# Designing a minibinder for a plant thiol reductase

The target is gamma-interferon-inducible lysosomal thiol reductase from the plant group Petrosaviidae, possibly just one domain of it.

Target sequence: MASSRFFVFSFLLLFASTSAIESSKVSVAVYYESLCPYCSNFIVNYLAKIFDAGLIDIVDLKMIPYGNAKIKPNGTISCQHGPNECLLNTIEACAISVWPELLEFQYAEQTDSLQPPHKYVPWVVVNGQPLYEDYENVQSYICKAYEGEPSKACEELPLITTPEAKANQEHRVSRAKMIMAPVQQADKHDF

Starting binder, 64 residues: MDELIKELYDLAEKLMKYYFKKIPKEEVLKEFEKIKKKHKYNDQQMRLALIVYIIHYFSKQAKR

Here is the predicted structure of the unmutated complex.
């Protein structure tokens, strides 16, 4: 008789201590490569919206730059779009992980161990579920998976399929692109 | 916002210099934390902003 009350208390304490933190955020993993046009379009035009919409606080975002790269027999990485893609993947990896050693092989392992294997890039996974061809709707999947307090950005999703909502979406993405434009001026030309 | 662009440009340049072993990683981390504190970003916001910037800027130049 006393053991059943003890098990209930132990079970509740264990459940509360292990799951509450992890279940409060939506896991989003993006497997990509830097010079794939589909990847850049997704990241710049769709994924960046979780930043502007304030959804980043309910998301645990993992960016995995590797894509369709291969590890050669000599141990070097061959990138699908050439050596410049490898360079950009590595620079982004440094920004993501704050510079741990052997980072390139870590992302290769994460990508090559995917189940199911990725069929193309970007390969977008929300709470362990691949979005396949519907990856541009990542914000809708985040909102559907999120179980916490209603988000303002999630209340606006039904409008995204109208011509007006699409125009607003393009305008906001264009502002993100404009944020990047001043860097192309000659500030670095003379450095 | 114009200020953020200039800050992300400088951070990306420092990151490139670190990768080519021209500067120590501490210079990159210092600039990263400075931008983060100034704009009240968390680490995920900083990383996403930087990746979006790198992809947008460098992918255009790589296509030339």
């Amino acid at each position: 008789m006393a053991s059943s009350r003890f098990f209930v208390f132990s079970f509740l304490l264990l459940f509360a201590s292990t799951s509450a933190i992890e279940s409060s955020k939506v896991s989003v993993a993006v497997y990509y490569e830097s010079l794939c046009p589909y990847c850049s379009n997704f990241i710049v035009n769709y994924l960046a919206k979780i930043f502007d919409a304030g959804l980043i606080d309910i998301v645990d975002l993992k960016m995995i730059p590797y894509g369709n790269a291969k590890i050669k027999p000599n141990g070097t990485i061959s990138c699908q779009h050439g050596p410049n893609e490898c360079l950009l993947n590595t620079i982004e990896a440094c920004a993501i992980s704050v510079w741990p050693e052997l980072l390139e092989f870590q992302y290769a392992e994460q990508t090559d161990s995917l189940q199911p294997p990725h069929k193309y890039v970007p390969w977008v996974v929300v709470n362990g579920q691949p979005l396949y061809e519907d990856y541009e709707n990542v914000q809708s999947y985040i909102c559907k998976a999120y179980e916490g307090e209603p988000s303002k950005a999630c209340e606006e999703l039904p409008l995204i399929t109208t011509p007006e909502a699409k125009a607003n979406q393009e305008h906001r993405v264009s502002r993100a692109k404009m944020i990047m434009a001043p860097v192309q001026q000659a500030d670095k030309h003379d450095f | 916002m114009d200020e953020l662009i200039k800050e992300l440009y400088d951070l990306a340049e420092k990151l490139m210099k670190y990768y080519f072993k021209k500067i120590p990683k501490e210079e990159v981390l210092k600039e990263f934390e400075k931008i983060k504190k100034k704009h009240k970003y968390n680490d995920q916001q900083m990383r996403l902003a930087l990746i979006v910037y790198i992809i947008h800027y460098f992918s255009k130049q790589a296509k030339r």

The site is largely hydrophobic. It spans the target's helical stretches around Ser40–Phe51 and Asn84–Ile96, strand residues such as Leu61 and Met63, and loop residues Leu35 and Trp99. Every structure and binding outcome here is a computed prediction, untested by any assay.

All swaps are in the binder. Each mutant is built on and compared with the reference, the best design so far.

## 1. What do Ile5Val, Tyr19His, Gln45Leu and Tyr53Trp do?

They bring a large predicted loss. In the reference, binder Tyr19 rests on target Leu87, Thr90 and Ile91, and binder Gln45 on target Phe51 and Ile56; the other two positions make no steady contact. The mutant has no reliable pose, so the cause is unclear.

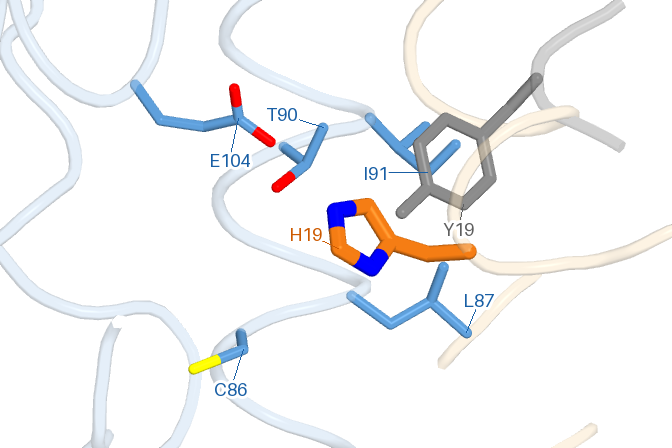
Tyr19His, overlaid on the reference pose near target Leu87, Thr90 and Ile91, with the old side chain gray, the new one orange and target residues blue. Dashes in these pictures mark polar contacts in a single prediction; the description keeps to bonds found in a majority of the models.

## 2. How do Tyr19His and Leu29Ala fare?

The pair is predicted to be harmless. Binder His19 keeps target Leu87 and Ile91, suggesting that this swap alone does not explain the previous loss. Binder Ala29 is too short to reach target Trp99, but binder Lys25 now covers that ring, perhaps compensating.

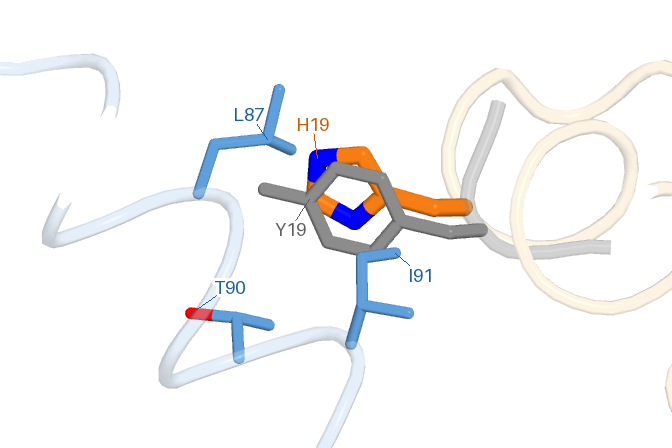
Tyr19His beside target Leu87, Thr90 and Ile91.

## 3. What about Tyr9Met and Val52Trp?

Predicted binding hardly changes. Binder position 9 stays off the interface. In a shifted pose, binder Trp52 packs against target Val44, which valine only grazed, and hydrogen-bonds to its backbone, without evident benefit.

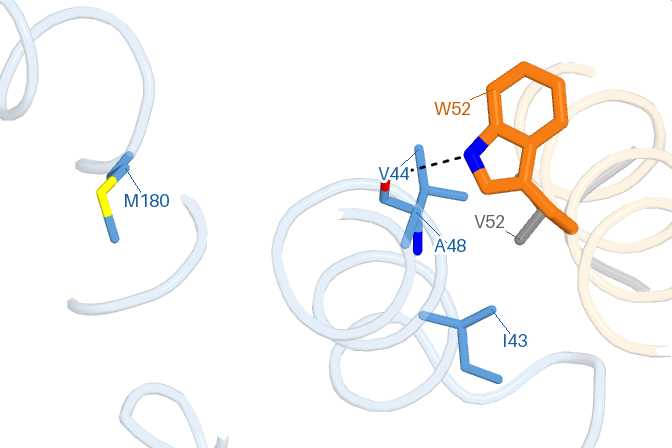
Val52Trp with target Ile43, Val44, Ala48 and Met180.

## 4. Do Asn42His and Ile55Val change anything?

Affinity is expected to stay about level. Binder His42 keeps the hydrogen bond to target Asp57 and adds packing on target Ile56. The smaller binder Val55 holds target Ser40 and Ile43 but gives up Tyr32 and Glu92, so the effects may cancel.

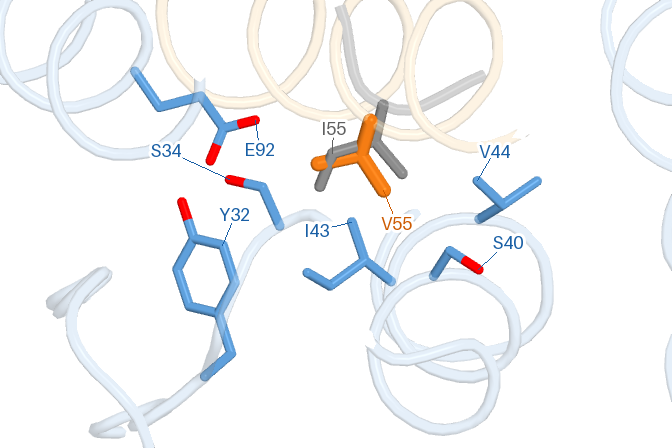
Ile55Val among target Tyr32, Ser40, Ile43 and Glu92.

## 5. What follows from Ile5Trp and Gln45Ser?

There is no clear predicted gain or loss. The pose moves, and binder position 5, previously free, now lies along target Ile179–Ala181, with a hydrogen bond to the Ala181 backbone. Binder Ser45 retains target Phe51 but loses Ile56.

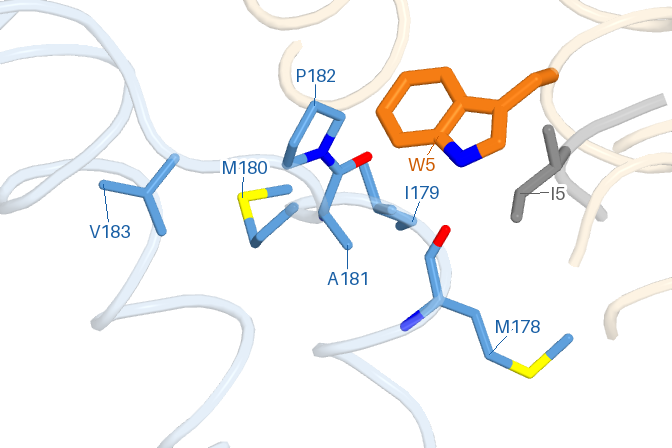
Ile5Trp alongside target Ile179, Met180 and Ala181.

## 6. How does the binder take Gln45Leu and Ile51Ala?

It is predicted to bind far more weakly, with no dependable pose. Binder Ile51 sat against target Met63, Glu92 and Ile96, where alanine would probably leave a cavity. However, Gln45Leu also appeared in the first mutant and remains a suspect.

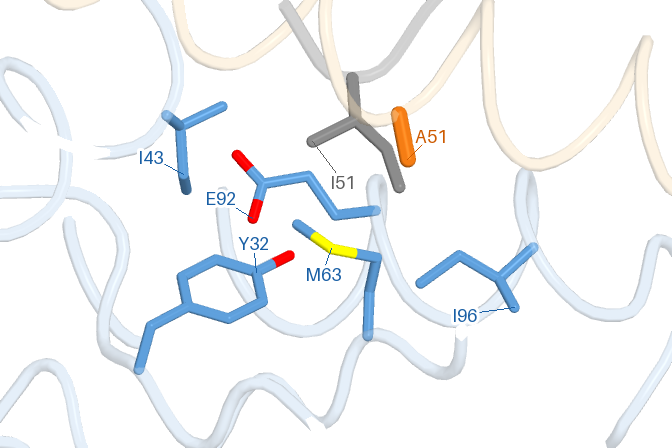
Ile51Ala with target Met63, Glu92 and Ile96.

## 7. What comes of Tyr9Glu, Gln44Ala, Val52Leu and Tyr53Met?

The set is predicted to be very harmful, and no trustworthy pose emerges. Binder Gln44 hydrogen-bonded to the backbone of target Ile56, Val59 and Leu61, which alanine's side chain cannot do. That is a plausible cause, as the other positions had little or no contact, but it is not isolated.

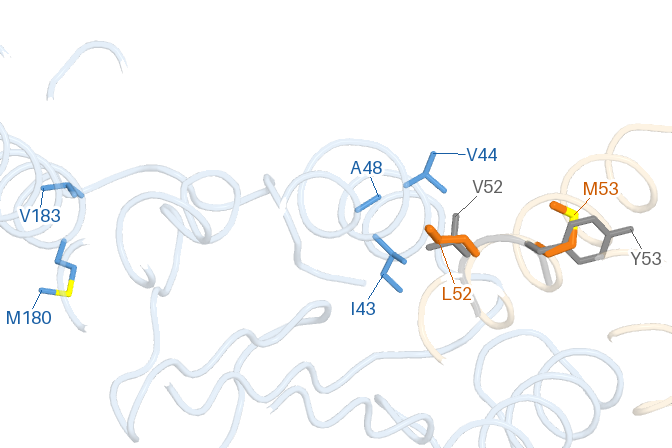
Val52Leu and Tyr53Met with target Ile43, Val44, Ala48 and Met180.

## 8. What happens with Met16Lys, Ile55Leu, Ser59Lys and Lys63Leu?

This mutant is predicted to bind more tightly and becomes the reference. Binder Leu55 keeps target Ser40 and Ile43, trading Tyr32 and Glu92 for Ser34. Binder Lys16 packs on target Ile91 as methionine did, while binder positions 59 and 63 still contribute little contact.

The pose shifts: binder Arg47 gains a hydrogen bond to the backbone of target Ala95, and binder Lys25 reaches target Trp99, though some packing on target Ile91 and Leu35 is lost. The new seating may matter more than any single swap.

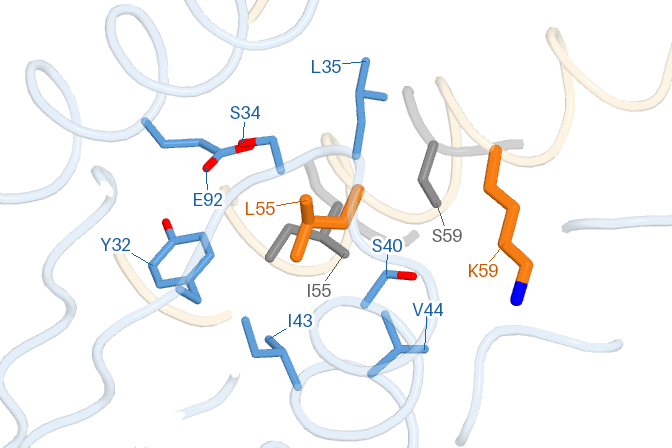
Ile55Leu and Ser59Lys near target Ser34, Leu35, Ser40 and Ile43.

## 9. What is the effect of Arg47His, Ile51Met, Val52Leu and Lys60Glu?

They are expected to reduce affinity sharply. Binder His47 loses arginine's hydrogen bonds to the backbone of target Ala95 and Ile96, and binder Met51 leaves target Met63 and Ile96 for Tyr32. Either could loosen the interface. As the pose shifts, binder Leu52 moves from target Val44 and Met180 to Ile43 and Ala48; binder position 60 stays clear.

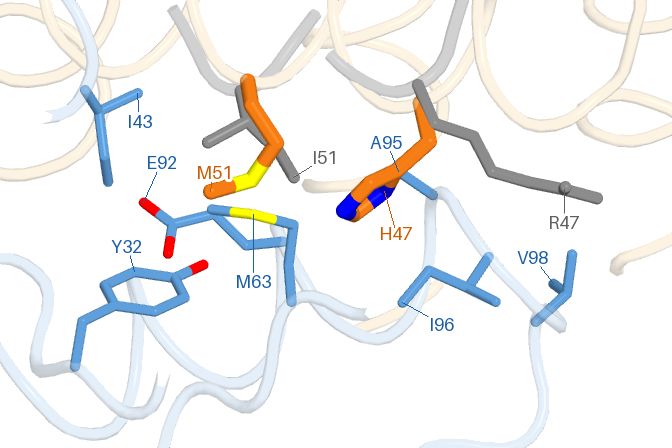
Arg47His and Ile51Met with target Tyr32, Met63, Glu92, Ala95 and Ile96.

## 10. Where do Leu55Lys and Lys60Arg lead?

They lead to a large predicted loss. Binder Lys55 forms a salt bridge with target Glu92 and a hydrogen bond to the backbone of target Ser34, while binder Arg60 makes no steady contact. The binder shifts, shedding contacts with target Ile91, Ala95 and Trp99. Burying a charge where leucine, isoleucine and valine fit may cost more than the salt bridge repays.

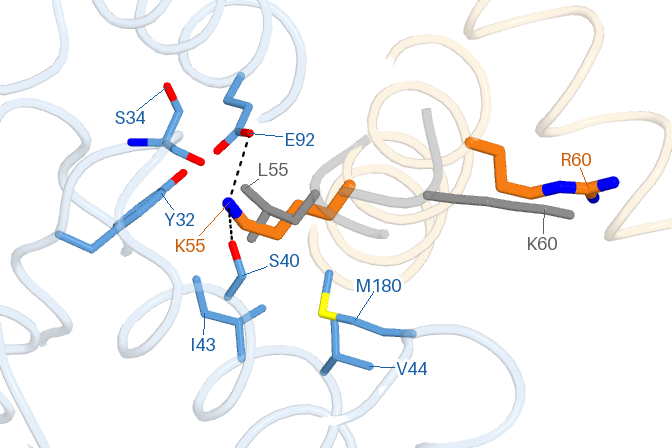
Leu55Lys and Lys60Arg with target Ser34, Ser40, Ile43 and Glu92.

## 11. How do Leu15Ile, Tyr19Phe, His56Phe and Phe58His perform?

Weaker binding is predicted. Binder Ile15 loses target Cys94 and binder His58 loses target Leu35, so thinner packing may be responsible. Binder Phe19 keeps tyrosine's partners, while binder Phe56 moves from target Val183 to Val44 in an altered pose.

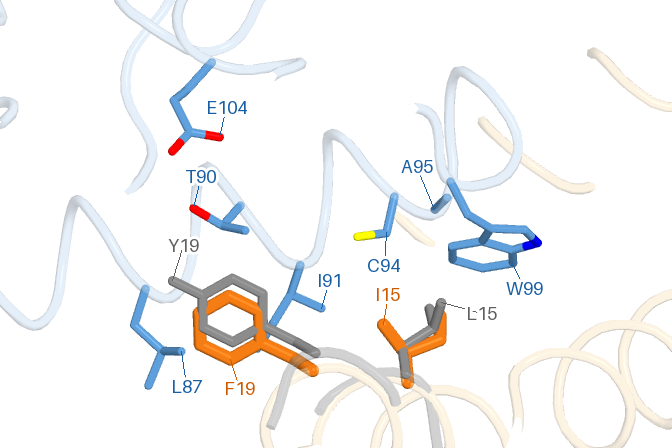
Leu15Ile and Tyr19Phe with target Leu87, Thr90, Ile91, Cys94 and Ala95.

## 12. What do Tyr19Val and Ala62Val bring?

They bring a predicted gain, and both are carried forward. Binder Val19 keeps target Thr90 and exchanges Leu87 for Ile91. Binder Val62 reaches target Leu87 and Leu88, where alanine had no steady contact, and binder Tyr18 gains target Cys94. Together, the valines seem to cover this hydrophobic helix face better.

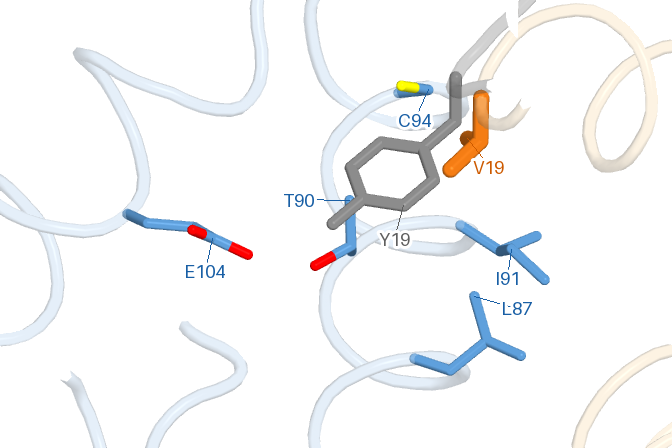
Tyr19Val against target Leu87, Thr90 and Ile91.

## 13. What results from Tyr18Met and Asn42Leu?

Predicted affinity falls steeply, and the pose becomes uncertain. Binder Tyr18 lay against target Cys94 and Trp99, whereas binder Asn42 only brushed target Asp57. Losing the aromatic ring is a plausible cause, although leucine in the binder's loop could also interfere.

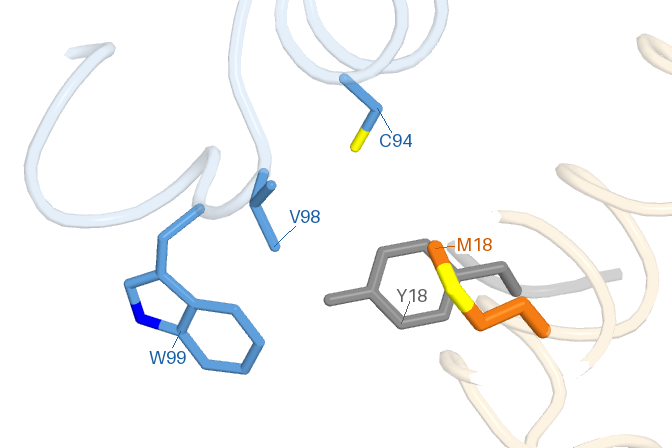
Tyr18Met, overlaid on the reference pose near target Cys94, Val98 and Trp99.

## 14. Do Leu15Phe and Lys25Arg make a difference?

Both together are predicted to be harmless. Binder Phe15 keeps target Cys94 and Ala95 but loses Ile91. Binder Arg25 packs on target Trp99, which lysine does not steadily touch in this reference, possibly offsetting that loss.

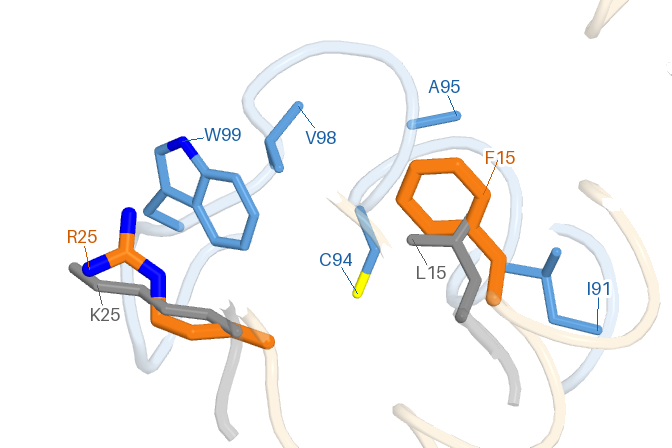
Leu15Phe and Lys25Arg with target Ile91, Cys94, Ala95 and Trp99.

## 15. What about Val19Ile and Ile51Val?

Predicted binding is much the same. Binder Ile19 adds target Cys94, and binder Val51 keeps target Met63 and Ile96 while picking up Glu92. Both positions appear to accept either branched side chain.

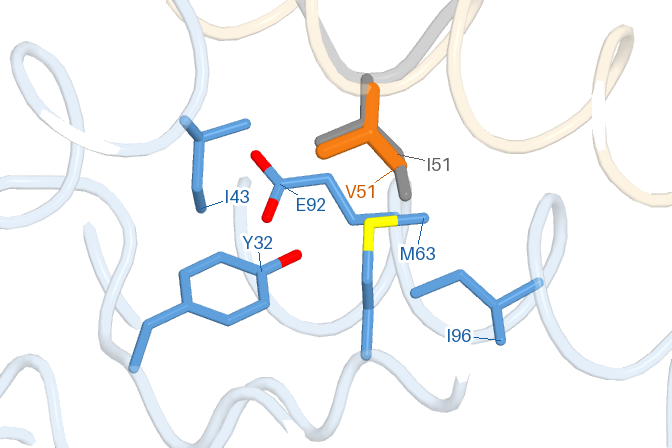
Ile51Val beside target Met63, Glu92 and Ile96.

## 16. How do Leu29Lys and Leu50Ile turn out?

The pair is predicted to be helpful, making this the new reference. Binder Lys29 lies on target Trp99, where leucine no longer had steady contact. Lysine's long chain and positive charge both suit an aromatic face. Binder Ile50 largely withdraws from target Ala95, so the lysine is the likelier contributor, though it was not tried alone.

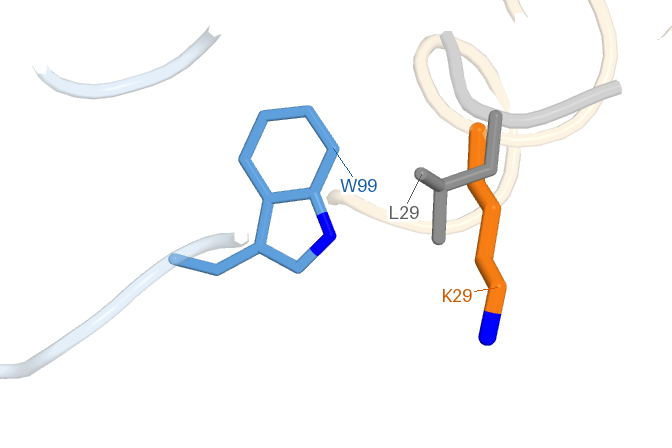
Leu29Lys next to target Trp99.

## 17. What do Val52Ile and Lys59Phe do?

They are expected to reduce affinity. In this reference, binder Lys59 hydrogen-bonds to target Ser40 and packs on target Leu88. Phenylalanine keeps only the packing, which may explain the loss. Binder Ile52 settles more firmly on target Ala48, and its share is unknown.

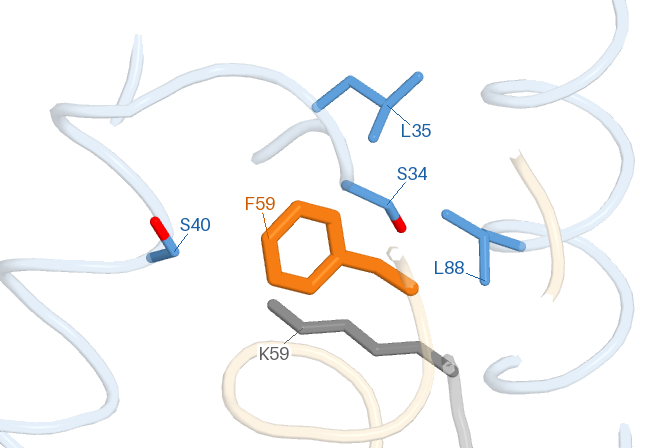
Lys59Phe with target Ser34, Leu35, Ser40 and Leu88.

## What does this target want from a binder?

The best design is mutant 16, with a confidently modelled interface and far tighter predicted binding than the start. It carries Met16Lys, Tyr19Val, Leu29Lys, Leu50Ile, Ile55Leu, Ser59Lys, Ala62Val and Lys63Leu.

Final sequence: MDELIKELYDLAEKLKKYVFKKIPKEEVKKEFEKIKKKHKYNDQQMRLAIIVYILHYFKKQVLR

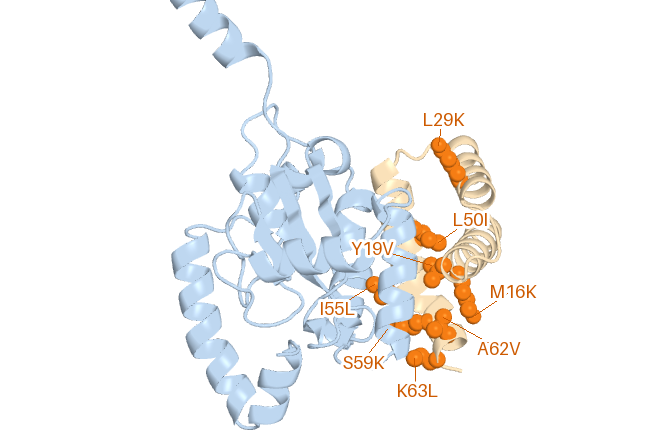
The final complex, with the target pale blue, the binder pale orange and side chains that differ from the start as orange spheres.

The predictions favor hydrophobic cover of the target's Leu87–Ala95 helix face: leucine or phenylalanine at binder position 15, valine or isoleucine at 19, and valine at 62. Around target Trp99, they favor binder Tyr18 and long, positively charged side chains at 25 and 29.

On the binder's third helix, they favor isoleucine or valine at 51 against target Met63 and Ile96, Leu48 against target Leu47 and Phe51, and an uncharged aliphatic residue at 55 against target Ile43. Binder Gln44 and Lys59 supply hydrogen bonds to the target's strand backbone and Ser40, and binder Arg47 rests on target Ile96.

Swaps came in groups, so the cautions are inferences. The predictions argue against removing binder Tyr18, Gln44, Arg47 or Lys59, and against leucine at 45 or 52, alanine or methionine at 51, and lysine at 55, even when it forms a salt bridge.